Q: The target is a bacterial cysteine methyltransferase, or one domain of it: MKTEHHSTLHQRIFDLVEAIPAGKVATYGQIGAIVGGCSGRIVGFALASLRYTEDRQVPWQRVINRQGKISLTGPDAALQRALLEDEGVRFDTEGVIDLAEFGWKT

The starting design is an 80-residue minibinder: MMSEEGRKKLKEQFRIIGEIAEKYPARIVRIAMKVIVRDLAEKGENNPEEIIEIHEEVLKGNPFFDKLLKLLKEFLKELQ

Predicted complex (target, then binder):
């Protein structure tokens, strides 16, 4: 079911996020701007739909807010940090990722 | 023997992974456990019996207790 279908907005978001290299991060706004026709909020919503599933292994952990911080809270935030640290991403004492060092350059 | 601060941090880490196991797929939970064990190794806090005792204390009764314990033992064995 795919030969004559255009990719959905969510599918385009997922394709782009899958292109983020391990050890790099992108912001929600950056993803939305590259995909076109969608805001960072829509990117966040699309990625949240996959966070608890094995259907597609999109690296949602590599997407953070424009301040270089994890926007999730509680155990979900602790998990995202652990996943990023496993990939070699570092956080400063304020929980900020240096986007000059770890930001994805497209 | 693990320090008091080390025990407190590990208990919190085990509490968190117990909650994560109920919501996230097994692949993600496995990475979370790997990070916990790596942190212990980096601190030189890698006594398996003490760590397993703390796991039992925190996670006894959790629906994923056996799966989490298996992962913990697997990663601890890899440190040997």
């Amino acid at each position: 079911m795919k030969t004559e279908h255009h990719s959905t907005l969510h599918q385009r978001i997922f394709d782009l996020v899958e292109a983020i290299p391990a050890g790099k991060v992108a912001t929600y706004g950056q993803i939305g701007a590259i995909v076109g026709g969608c805001s960072g909020r829509i990117v966040g919503f699309a990625l949240a739909s996959l966070r608890y599933t094995e259907d597609r292994q999109v690296p949602w952990q590599r997407v953070i807010n424009r301040q270089g911080k994890i926007s999730l809270t509680g155990p979900d935030a602790a998990l995202q940090r652990a996943l990023l640290e496993d990939e070699g991403v570092r956080f400063d004492t304020e929980g900020v990722i240096d986007l000059a060092e770890f930001g994805w350059k497209t | 023997m693990m320090s008091e601060e080390g025990r407190k941090k590990l208990k919190e880490q085990f509490r968190i992974i117990g909650e994560i196991a109920e919501k996230y797929p097994a692949r993600i939970v496995r990475i979370a456990m790997k990070v916990i064990v790596r942190d212990l190794a980096e601190k030189g806090e890698n006594n398996p019996e003490e760590i397993i005792e703390i796991h039992e204390e925190v996670l006894k009764g959790n629906p994923f207790f056996d799966k989490l314990l298996k992962l913990l033992k697997e990663f601890l064995k890899e440190l040997q």

What is the site like?

A: The target offers a nonpolar patch of Pro75, Ala78, Leu79, Ala82 and Leu83, along with acidic Asp76 and Asp86, aromatic Trp60, and a loop carrying Tyr52, Thr53, Glu54 and Gln57. The binder meets it with its first two helices and the loop between them. All structures and binding effects here are computed, not measured.

Q: What does the first round, p.Val35Asn in the binder's second helix, do?

A: It is predicted to destabilize the complex greatly. Val35 rests against target Ala82 and Asp86, whereas the asparagine variant has no reliable placement. A polar amide probably suits this contact less than a small hydrocarbon does. The starting design remains the incumbent, the best so far.

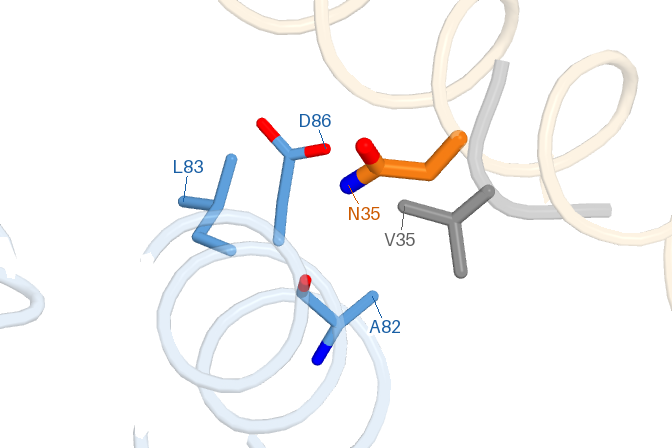
The p.Val35Asn substitution, with the old side chain gray, the new one orange, and target Ala82, Leu83 and Asp86 blue. Here and below, any dashes link polar atoms that lie close in one sampled model; the discussion ignores those that don't recur across predictions.

Q: What about p.Ile16Gly/p.Arg27Gln/p.Ile28Phe?

A: Predicted affinity is far lower. In the incumbent, Ile16 covers target Pro75 and Ala78, Arg27 hydrogen-bonds to target Gln57, and Ile28 meets target Leu79. The variant gives no trustworthy bound structure. Glycine may loosen the first helix, or phenylalanine may crowd the interface, but their effects cannot be separated from the glutamine's.

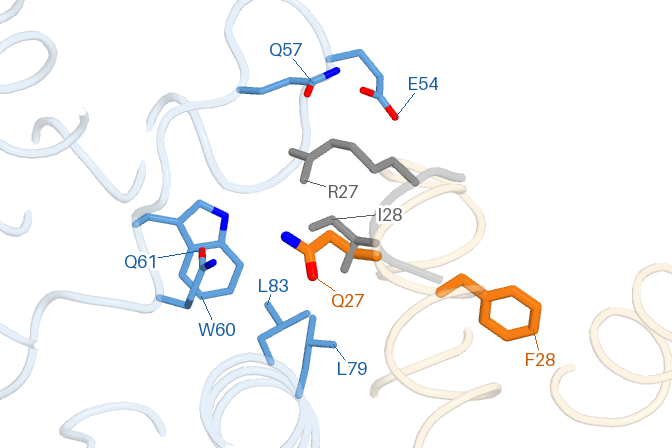
The p.Arg27Gln/p.Ile28Phe substitutions laid onto the incumbent's pose, with target Glu54, Gln57, Leu79 and Leu83.

Q: And p.Glu19Ser/p.Tyr24Ile/p.Ala26Glu?

A: By the model, this variant is much less likely to bind, and its position is uncertain. Binder Tyr24 ordinarily nestles among target Arg51, Tyr52, Trp60, Asp76 and Leu79, hydrogen-bonding to Asp76. Glu19 touches target Pro75, and the Ala26 backbone hydrogen-bonds to target Glu54. Losing the ring and putting an acid near Glu54 are both plausible costs.

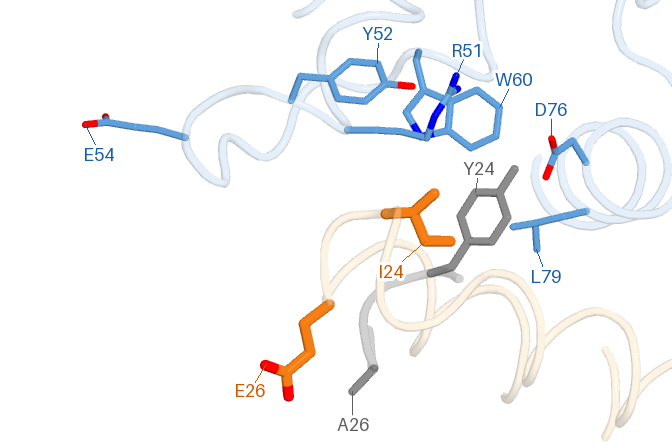
The p.Tyr24Ile/p.Ala26Glu substitutions, with target Tyr52, Glu54, Trp60 and Asp76.

Q: How does p.Tyr24Trp/p.Ala26Arg/p.Arg27Leu fare?

A: It is predicted to destabilize the complex severely, leaving no dependable arrangement. Tryptophan is aromatic but lacks the hydroxyl for target Asp76, leucine's side chain cannot hydrogen-bond to target Gln57, and arginine adds bulk near target Glu54. Any of these could contribute.

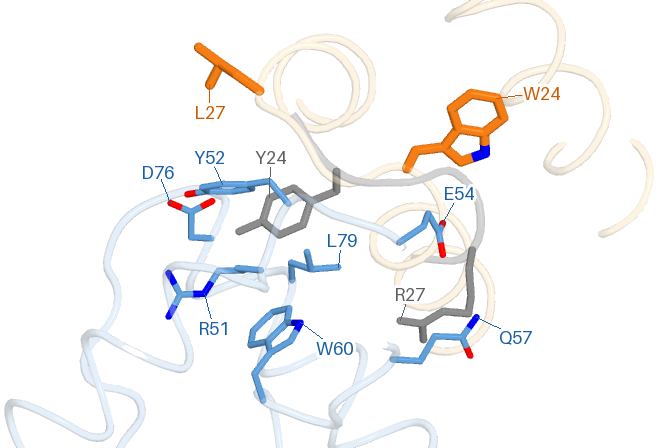
The p.Tyr24Trp/p.Arg27Leu substitutions laid onto the incumbent's pose, with target Tyr52, Gln57, Trp60 and Asp76.

Q: What happens with p.Lys23Arg, in the first helix?

A: Predicted affinity is about the same. Both side chains lie against target Tyr52 and form a salt bridge with target Asp76, so either long, positive residue seems to serve. The incumbent keeps lysine.

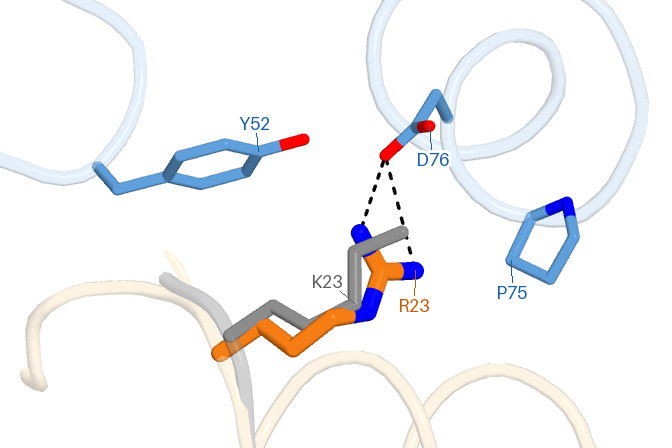
The p.Lys23Arg substitution, with target Tyr52, Pro75 and Asp76.

Q: And p.Tyr24Glu?

A: Predicted affinity is far lower, with no clear binding mode. Here the loss belongs to position 24 alone. Glutamate removes the ring that meets target Tyr52, Trp60 and Leu79, and probably repels target Asp76, the tyrosine's hydrogen-bond partner.

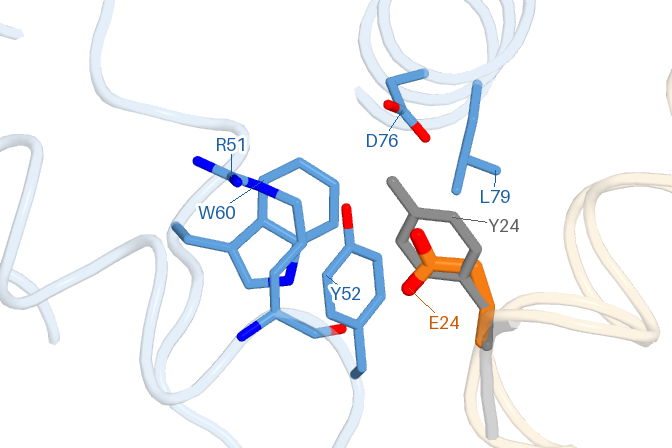
The p.Tyr24Glu substitution laid onto the incumbent's pose, with target Tyr52, Trp60, Asp76 and Leu79.

Q: What does p.Pro25Arg do in the binder's loop?

A: It makes binding much less likely, by the model. Pro25 fits against target Tyr52, Thr53 and Glu54, while the arginine variant cannot be placed with confidence. Proline restricts the backbone, so it may hold the loop in a matching shape.

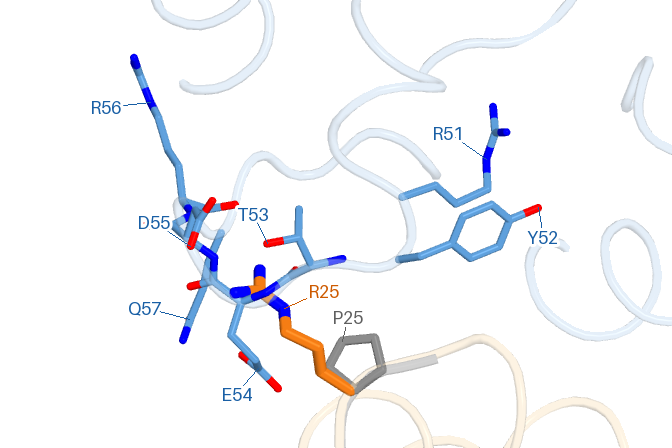
The p.Pro25Arg substitution laid onto the incumbent's pose, with target Arg51 through Gln57.

Q: What about p.Pro25Tyr/p.Ala32Ile/p.Lys34His?

A: The set is predicted to destabilize the complex greatly, and its geometry is unresolved. Besides replacing the proline, it enlarges Ala32, which only grazes target Leu79, and removes the lysine that pairs with target Asp86. This round alone cannot apportion the loss.

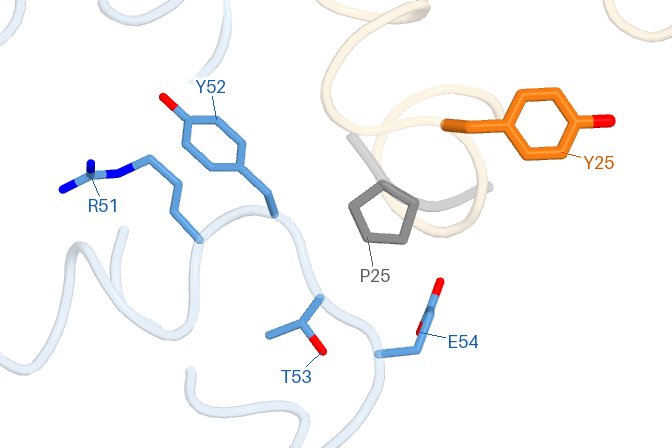
The p.Pro25Tyr substitution laid onto the incumbent's pose, with target Arg51 through Glu54.

Q: And p.Pro25Asn?

A: Predicted affinity is far lower, and no convincing fit replaces proline's contact with the target loop. Asparagine is small and common in turns, so excess bulk is unlikely to be the whole problem at this position.

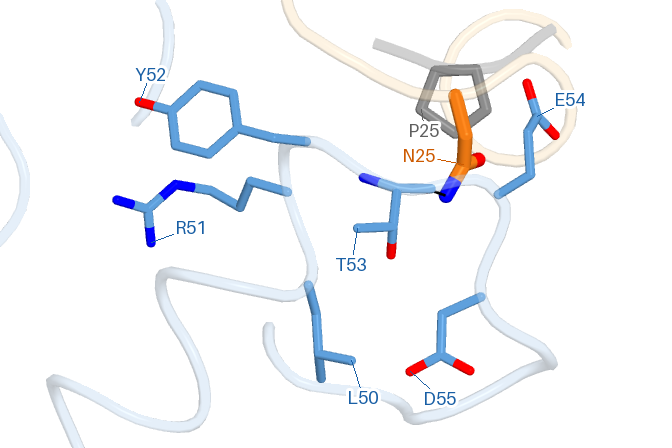
The p.Pro25Asn substitution, with target Leu50 through Asp55.

Q: How does p.Pro25Tyr fare by itself?

A: It is much less likely to bind, by the model, again without a settled placement. This substitution could therefore account for the earlier triple's result, leaving Ile32 and His34 unjudged. Charged, polar and aromatic replacements all fare badly, which points to proline's shape and rigidity.

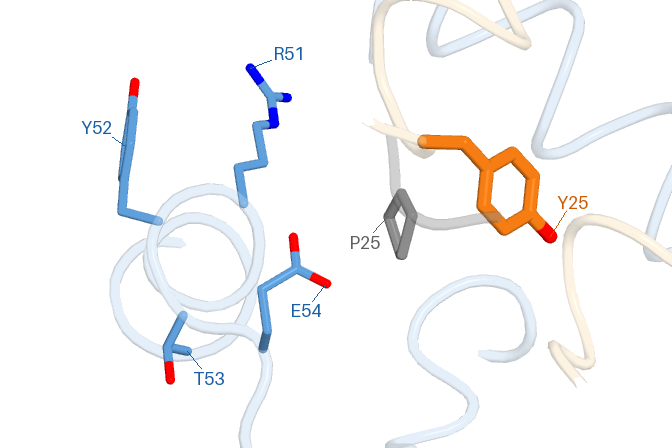
The p.Pro25Tyr substitution, with target Arg51, Tyr52, Thr53 and Glu54.

Q: What does p.Ala32Leu do in the second helix?

A: It is predicted to stabilize the complex. Alanine scarcely reaches target Leu79, whereas leucine sits against it, probably burying more nonpolar surface. This variant replaces the starting design as the incumbent.

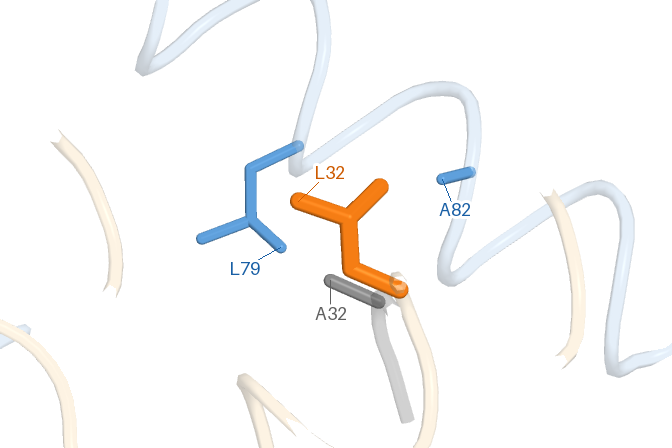
The p.Ala32Leu substitution, with target Leu79 and Ala82.

Q: And p.Ile31Thr?

A: Predicted affinity is higher, and Thr31 joins Leu32 in the incumbent. Isoleucine touches target Leu83 and Asp86, while threonine keeps only Leu83. The contacts do not explain the gain, though a smaller, more polar residue may be easier to accommodate beside an acid.

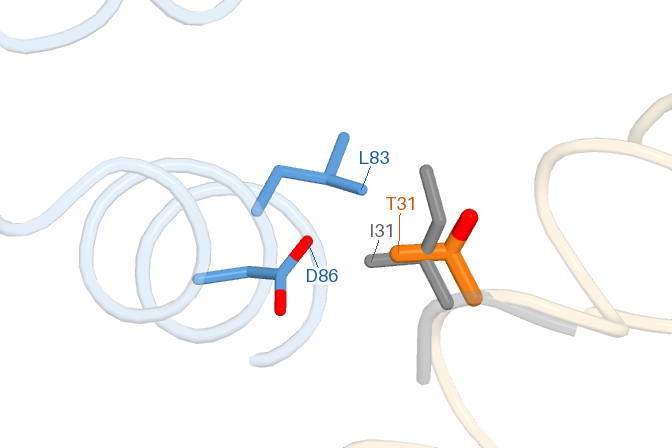
The p.Ile31Thr substitution, with target Leu83 and Asp86.

Q: What about p.Ala26Pro, where the second helix begins?

A: Predicted stability is essentially unchanged. In this incumbent Ala26 has no persistent contact with the target, and proline adds one with target Glu54. Proline is often tolerated at the start of a helix, but it brings no clear benefit, so alanine stays.

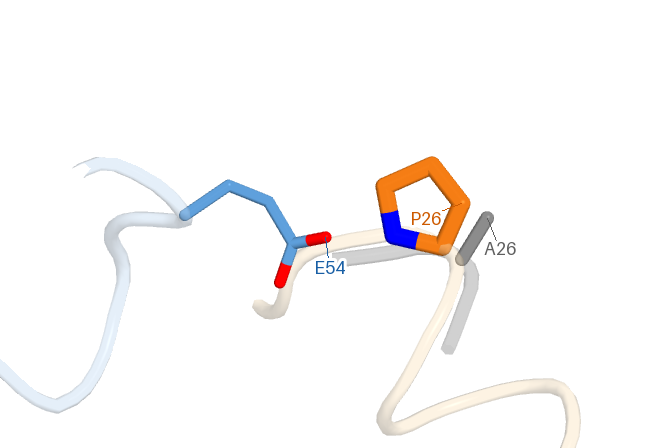
The p.Ala26Pro substitution, with target Glu54.

Q: How does p.Ile28His/p.Leu40Ala/p.Leu79Ala fare?

A: It is predicted to stabilize the complex greatly, and all three substitutions enter the incumbent. Ile28 touches target Leu79, while His28 spans target Leu79 and Leu83. Binder Thr31 and Lys34 gain packing against target Asp86, Val35 trades that residue for target Ala82, and Glu19 leaves target Pro75.

Binder positions 40 and 79, in the second and fourth helices, make no lasting target contact before or after. The histidine may seat the second helix better, but the alanines could also adjust the binder's fold, so the credit belongs to the set.

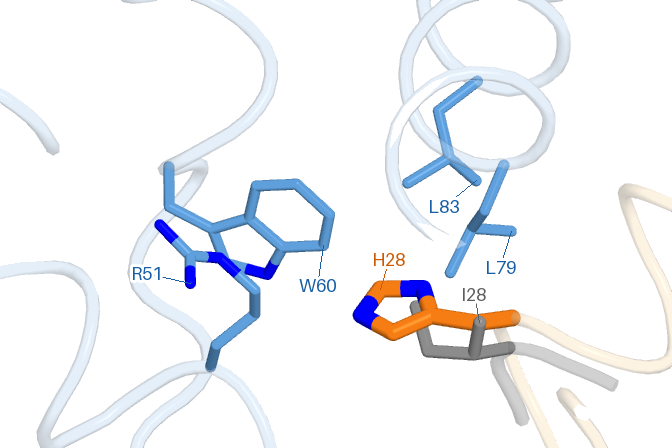
The p.Ile28His substitution, with target Arg51, Trp60, Leu79 and Leu83.

Q: What happens with p.Tyr24Asp?

A: Predicted affinity is far lower, so tyrosine stays. Of its target partners, aspartate keeps only Tyr52, losing the Asp76 hydrogen bond and bringing a negative charge close to target Glu54. Binder His28 picks up target Tyr52, but Pro25 loses target Tyr52 and Glu54, and Arg27 loses the salt bridge it makes with Glu54 in the incumbent. The disturbance appears to spread along the loop.

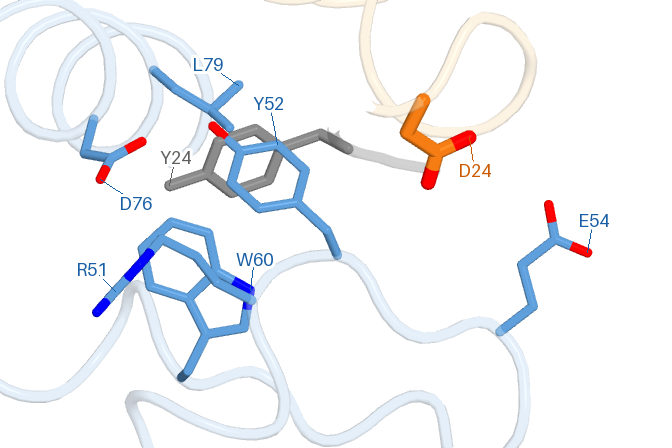
The p.Tyr24Asp substitution, with target Tyr52, Glu54, Trp60 and Asp76.

Q: And p.Ile16Asp?

A: By the model, it is about as likely to bind as the incumbent, which keeps isoleucine. Aspartate still lies against target Pro75 and Ala78, and binder Glu19 regains its contact with Pro75. Position 16 apparently need not be hydrophobic.

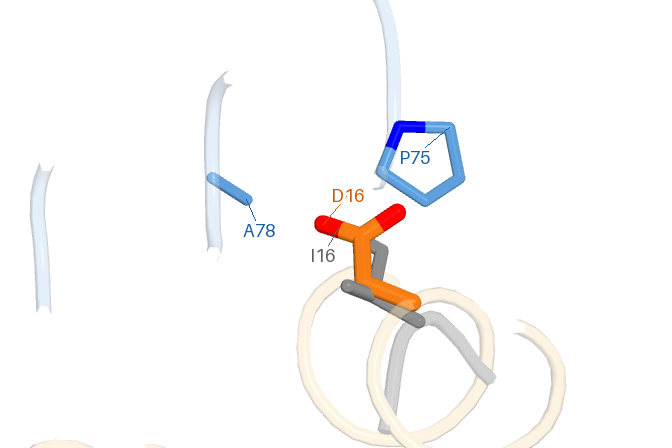
The p.Ile16Asp substitution, with target Pro75 and Ala78.

Q: What does p.His28Asn do?

A: It leaves predicted affinity roughly level, and histidine is retained. Asparagine keeps the contact with target Leu79 and gives up target Leu83. This suggests that neither the ring nor its reach to Leu83 is essential to the earlier triple's gain.

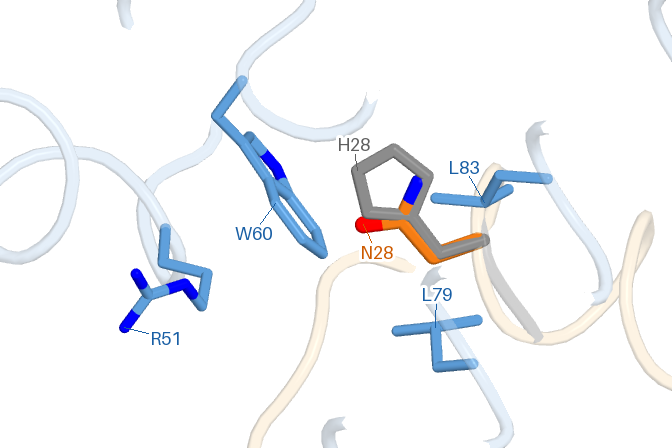
The p.His28Asn substitution, with target Arg51, Trp60, Leu79 and Leu83.

Q: Which design is best overall?

A: The one carrying p.Ile28His/p.Ile31Thr/p.Ala32Leu/p.Leu40Ala/p.Leu79Ala. Its predicted affinity is far higher than the starting design's, and its interface is modelled with confidence. Its sequence is: MMSEEGRKKLKEQFRIIGEIAEKYPARHVRTLMKVIVRDAAEKGENNPEEIIEIHEEVLKGNPFFDKLLKLLKEFLKEAQ

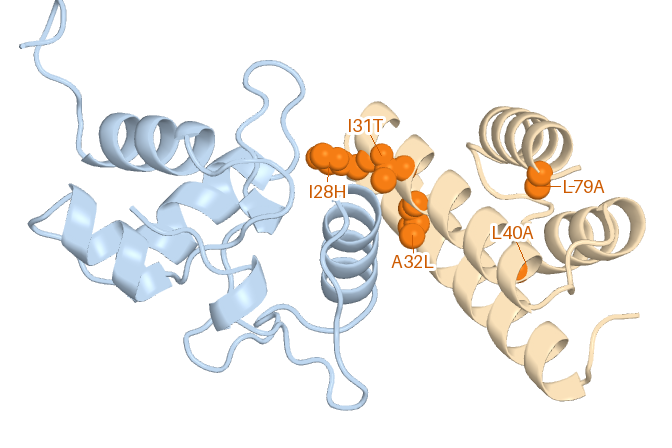
The whole final complex, with the target pale blue, the binder pale orange, and side chains that differ from the start as orange spheres.

Q: What does this target want from a binder?

A: The predictions favor a loop with tyrosine at 24, packing among target Tyr52, Trp60 and Leu79 and hydrogen-bonding to Asp76, followed by proline at 25. The favored design also sets positive side chains against the target's acids: Lys23, or equally arginine, at Asp76, Arg27 at Glu54, and Lys34 and Arg38 at Asp86.

Along the second helix, the predictions prefer threonine to isoleucine at 31, valine to asparagine at 35, and leucine to alanine at 32, although Leu32 is not among the final design's steady contacts. Histidine or asparagine serves at 28, alongside alanines at binder positions 40 and 79. There is some latitude for aspartate at 16 and proline at 26. The clearest changes to avoid, by the model, are an acid at 24, replacement of Pro25, and asparagine at 35.